User: The target is an antibiotic biosynthesis monooxygenase from Acetobacteraceae.

Target sequence: MAGELTVIAELSIPPENREKFLEMCAYDSKHSNADEPDCHSFDVMTSNEDPNLIVLVEIYRDQAAFDVHLKTPHFQKFAEAVKTLGAKENNVRFFTRTAP

Starting nanobody, numbered sequentially: QVQLVESGGGLVQAGGSLRLSCAASGFTSRIKIMGWYRQAPGKEREFVAAILVISGGTYYADSVKGRFTISRDNAKNTVYLQMNSLKPEDTAVYYCAVIFEYFGLYNLDASYWGQGTQVTVSS

Computed backbone of the complex, before any changes:
Amino acid sequence: MAGELTVIAELSIPPENREKFLEMCAYDSKHSNADEPDCHSFDVMTSNEDPNLIVLVEIYRDQAAFDVHLKTPHFQKFAEAVKTLGAKENNVRFFTRTAP
Amino acid sequence: QVQLVESGGGLVQAGGSLRLSCAASGFTSRIKIMGWYRQAPGKEREFVAAILVISGGTYYADSVKGRFTISRDNAKNTVYLQMNSLKPEDTAVYYCAVIFEYFGLYNLDASYWGQGTQVTVSS
């Protein structure tokens, strides 16, 4: 929808931890979709060019909804996994949907 | 290089208030989150409060929610912690932190730490 906040997180993961990291990405995605009414989608994507590059595309009603996401226990657990699995936060970017 | 200068700690009676401040200087353009952590004697450092630079969104540990308020002066890269209704269990060294990565919010993953300021709450 127009006006929604899109958050795009790009992470690089050591190859030996890729499978475990994808499990934690799926965990965060599952609980975000199930437990947050204003998380409109949370997609986990892998790069076709670099198997160790993972992108999360998250859509929220607005900034306040994203702030709620950051307070959830599933976000906290995922953030711990980023540290323990040695994932690198390459960037996190914020966009306003203007179309469709 | 970021330098953090903390102030406002001290001795206060239970039920009292203190206001901590922390000024960040140097190369501050990468700062995503500013916050406060604390370490009581014999305990590990723990998260207290944080504020997101981009949104002003605030985050609190359950133990301080409703009593502490974090705020930020956008123009000066200065963060404040207003601590009300202080309890003896709030006694700790309080550290200012700046964080360059969003996933570091809860994980003691500060990019730079202040020197710490002592808060002592007597019964």

Expert: All effects on binding, like the structures themselves, are model predictions that no experiment has tested.

User: The first round is Y to P at position 106, in the binder's CDR3. The tyrosine lies against target L70, F75 and Q76 and hydrogen-bonds to L70's backbone. What happens?

Expert: Predicted affinity falls. Proline touches target F75, Q76 and A79 but loses L70. A new backbone hydrogen bond from binder T58 to target K71 apparently cannot offset that and several contacts lost elsewhere.

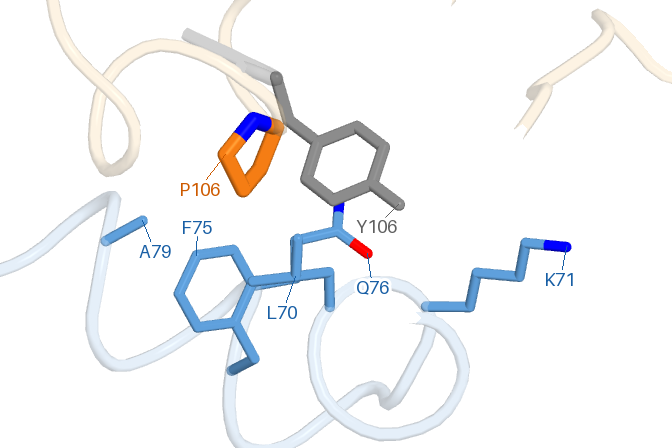
Y to P at position 106 near target L70, F75 and Q76, with the old side chain gray, the new one orange and target residues blue. Each close-up shows one of several predicted models, with close polar atoms joined by dashes; the text follows the consensus of the predictions, so the two can differ.

User: What about Y to I at position 106, replacing the same contacts?

Expert: This is far inferior by the score, and the model finds no reliable binding arrangement. Isoleucine probably lacks the reach of the ring and its hydroxyl.

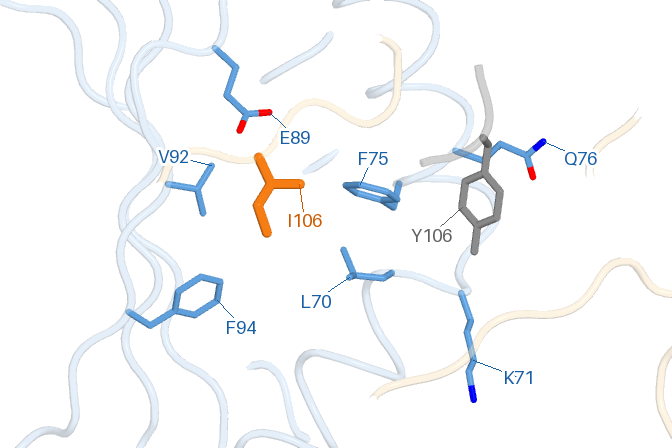
Y to I at position 106, overlaid on the parent's pose near target L70, F75 and Q76.

User: Next come L to V at position 52, in CDR2, and Y to S at position 102, in CDR3. The leucine touches target L70. The tyrosine rests on target E89, V92 and F94, with a backbone hydrogen bond to E89.

Expert: The pair is expected to hurt badly, and the binder's placement becomes uncertain. Both mutations remove hydrophobic surface, a plausible cause, but their effects cannot be separated.

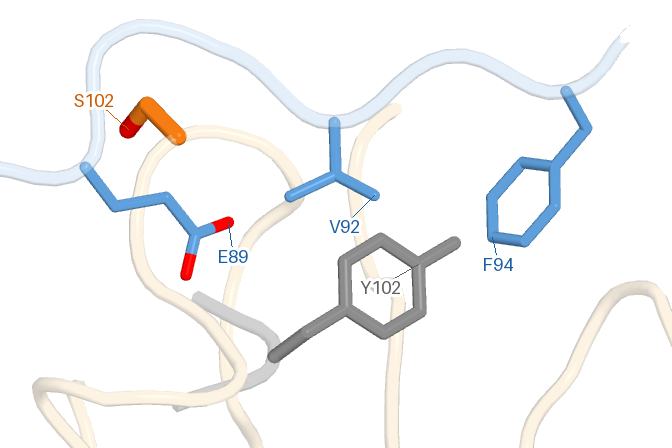
Y to S at position 102, overlaid on the parent's pose near target E89, V92 and F94.

User: And I to L at position 54, where CDR2 meets target F94?

Expert: Predicted affinity is essentially unchanged, so the parent sequence stays. Leucine also touches F94, suggesting that either branching pattern fits.

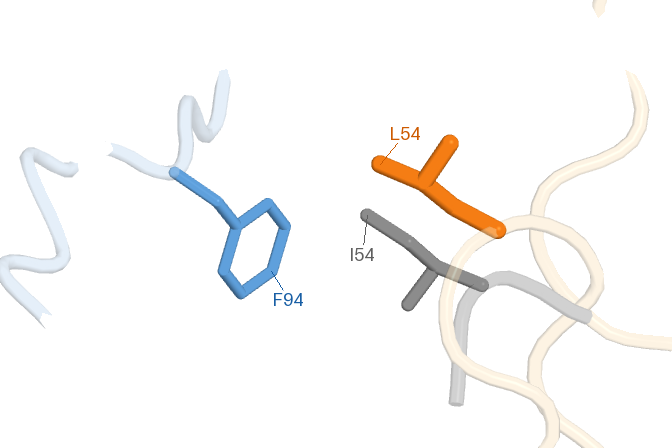
I to L at position 54, beside target F94.

User: How does F to I at position 103 fare? This CDR3 ring sits among target A9, L11, F75, F78, A79, V82 and E89, and its backbone hydrogen-bonds to E89.

Expert: Predicted affinity falls sharply, with no dependable model of the complex. The ring occupies a largely hydrophobic pocket between helix and strands, which the smaller, branched isoleucine probably cannot fill.

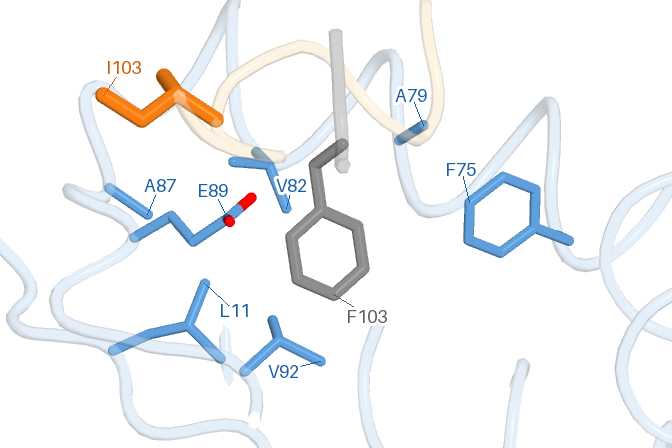
F to I at position 103, overlaid on the parent's pose near target L11, F75 and V82.

User: And F to A at position 103, in that same pocket?

Expert: It too is far inferior by the score, with no trustworthy placement. A methyl group would leave the pocket mostly empty, so being nonpolar seems insufficient here.

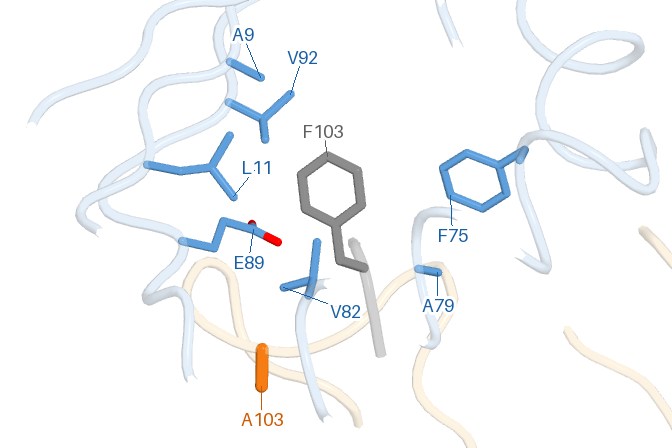
F to A at position 103, overlaid on the parent's pose near target A9, L11 and F75.

User: What about G to P at position 57? This CDR2 glycine only grazes target D67.

Expert: That is expected to hurt. Proline sits against D67, but binder I54 loses target F94. The rigid ring may distort the loop.

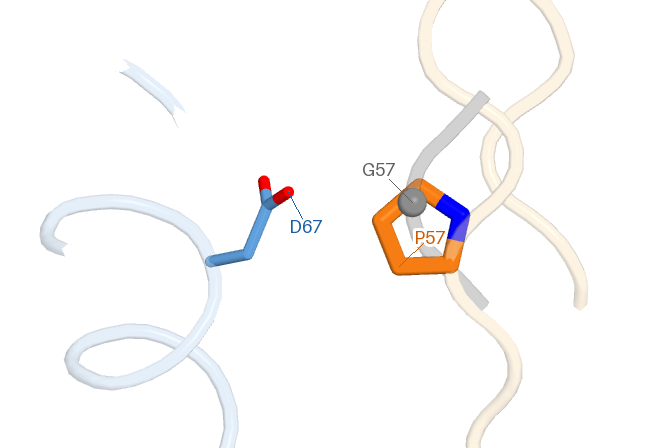
G to P at position 57, beside target D67.

User: Next is Y to D at position 106, the tyrosine on target L70, F75 and Q76.

Expert: Predicted affinity drops steeply, and the model cannot settle on a pose. A short, charged side chain probably suits the greasy L70 and F75 poorly.

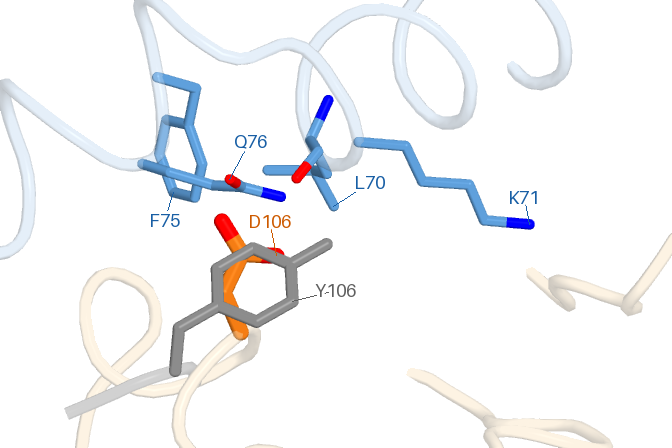
Y to D at position 106, overlaid on the parent's pose near target L70, F75 and Q76.

User: And N to I at position 107? This CDR3 asparagine hydrogen-bonds to the backbone of target A79 and, through its own backbone, to target K83.

Expert: The mutation is inferior by the score. Isoleucine rests on K83 with neither hydrogen bond, while binder F103 loses target A9 and binder I54 loses target F94. A polar residue may seat the loop better.

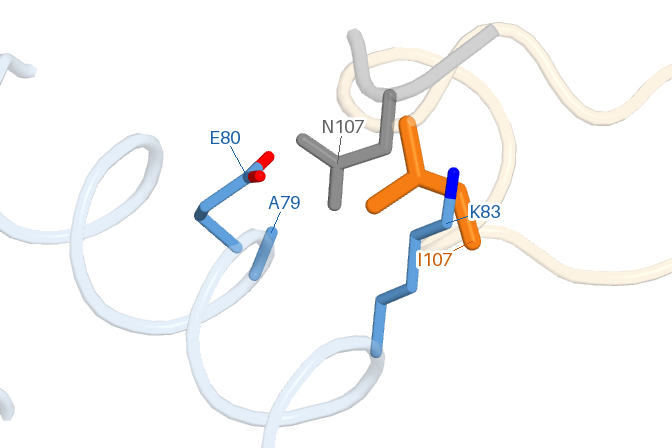
N to I at position 107, near target A79, E80 and K83.

User: This round combines T to Q at position 58 with Y to L at position 106. The CDR2 threonine brushes target K71, and the tyrosine contacts target L70, F75 and Q76.

Expert: Together they are expected to hurt. Glutamine still only brushes K71, while leucine keeps F75 and Q76 but loses L70 and the hydrogen bond. The other mutations at 106 make the missing tyrosine the likelier cause, though this round does not isolate it.

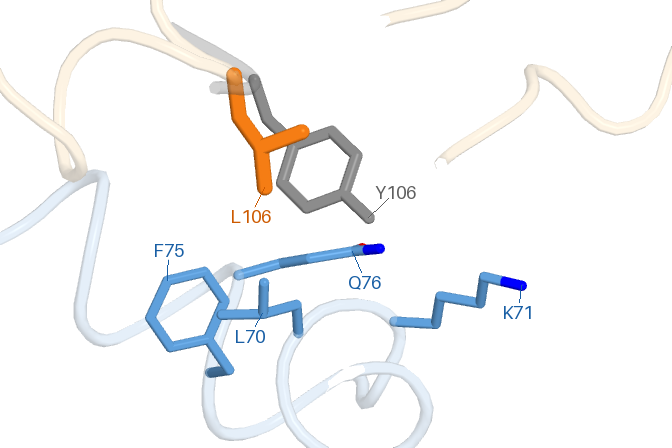
Y to L at position 106, near target L70, F75 and Q76.

User: How about I to R at position 54 with E to L at position 101? The isoleucine touches target F94, and the CDR3 glutamate lies against target E89, a like charge.

Expert: Predicted affinity rises, and this becomes the parent sequence. Arginine keeps F94 and adds a hydrogen bond to target Q63, while leucine touches E89 without repelling it. Either or both could explain the gain. Other contacts shift too: binder L105 reaches target F75, and binder Y59 hydrogen-bonds to the backbone of target D67.

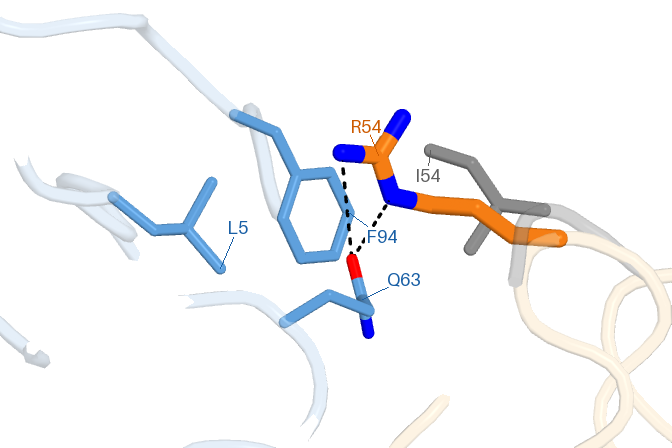
I to R at position 54, near target L5, Q63 and F94.

User: Now G to S at position 57, the glycine with marginal contact to target D67?

Expert: Serine is superior by the score and joins the parent sequence. It nestles against D67. Proline made that contact too, so the likely advantage is filling the gap without straining the loop.

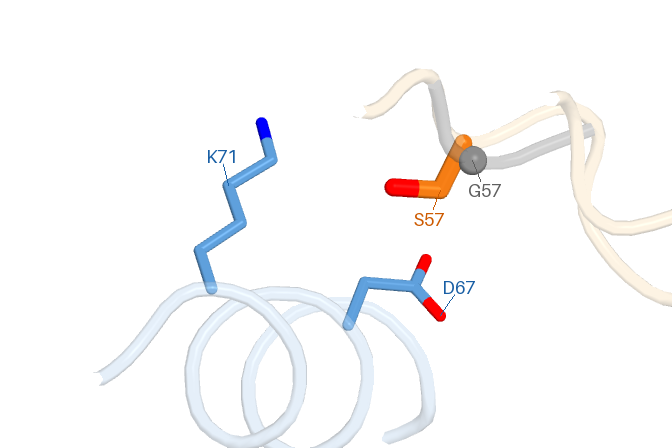
G to S at position 57, near target D67 and K71.

User: What of F to G at position 100, a CDR3 residue with no consistent target contact?

Expert: Predicted affinity falls. Glycine skims target E89, and binder F103 picks up target A79, so the contacts do not explain the loss. The ring may support the loop's shape.

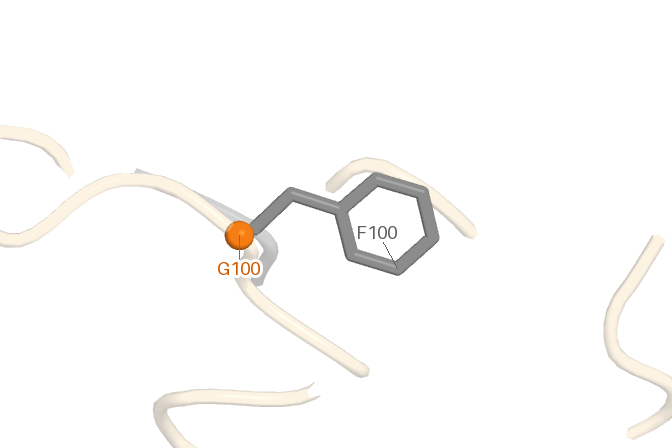
F to G at position 100, with no target residue close enough to draw.

User: Consider S to R at position 55 with S to N at position 57. Binder S55 touches target Q63 and hydrogen-bonds to target D67, which binder S57 also touches.

Expert: These are expected to hurt severely, leaving no credible pose. Larger side chains may crowd CDR2 against the target's helix, although neither mutation can be blamed individually.

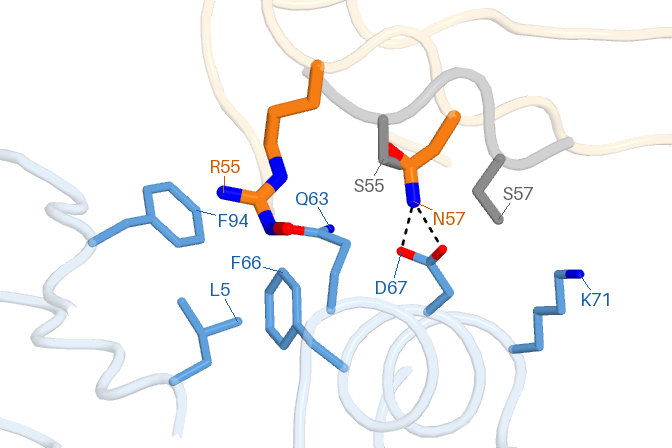
S to R at position 55 and S to N at position 57, overlaid on the parent's pose near target Q63, F66 and D67.

User: And L to K at position 101, where the leucine leans on target E89?

Expert: Predicted affinity rises, so lysine enters the parent sequence. It keeps that contact and adds a hydrogen bond to E89's backbone. Its positive charge probably also suits the acidic neighbour, though no salt bridge is predicted.

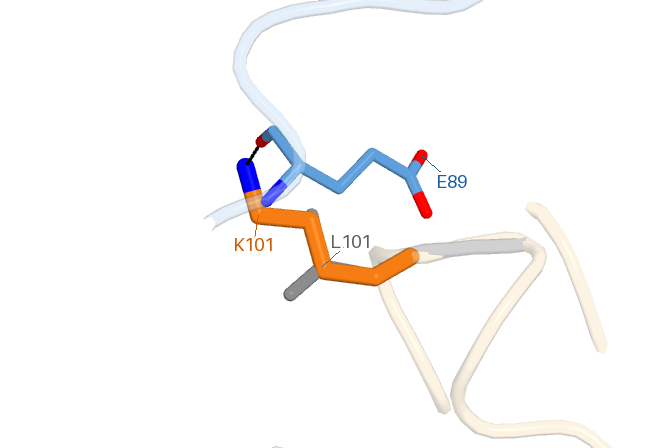
L to K at position 101, beside target E89.

User: What about T to E at position 58, the threonine at the fringe of target K71?

Expert: The two are about level by the score, and threonine stays. Glutamate hardly reaches K71 either, probably too remote for the opposite charges to matter.

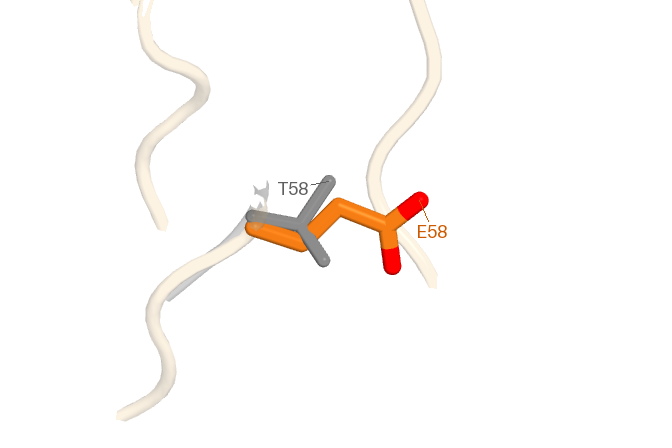
T to E at position 58, with no target residue close enough to draw.

User: Which design comes out best, and what does this target want?

Expert: The best carries I to R at position 54, G to S at position 57 and E to K at position 101. It is far superior to the start by the score, with a confidently modelled interface.

Final sequence: QVQLVESGGGLVQAGGSLRLSCAASGFTSRIKIMGWYRQAPGKEREFVAAILVRSGSTYYADSVKGRFTISRDNAKNTVYLQMNSLKPEDTAVYYCAVIFKYFGLYNLDASYWGQGTQVTVSS

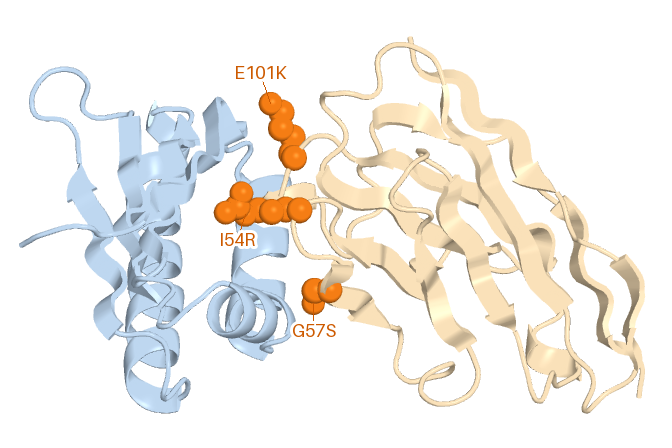
The final complex, with the target pale blue, the binder pale orange and side chains that differ from the start as orange spheres.

The predictions favor aromatic anchors in CDR3: binder F103 in the pocket around target L11, F75 and V82, and binder Y106 on target F75 and Q76, hydrogen-bonded to L70's backbone. Binder Y102, over target V92 and F94, and binder L52, on target L70, also seem worth keeping, though they were only changed together.

Around those anchors, the predictions favor lysine at binder position 101 beside target E89, and small serines at 55 and 57 beside target D67. Arginine at 54 bridges target Q63 and F94, though its separate benefit is unproven. Position 58 appears tolerant.

They disfavor shrinking the anchors, glutamate at 101, proline at 57, glycine at 100, isoleucine at 107, and enlarging both serines at once.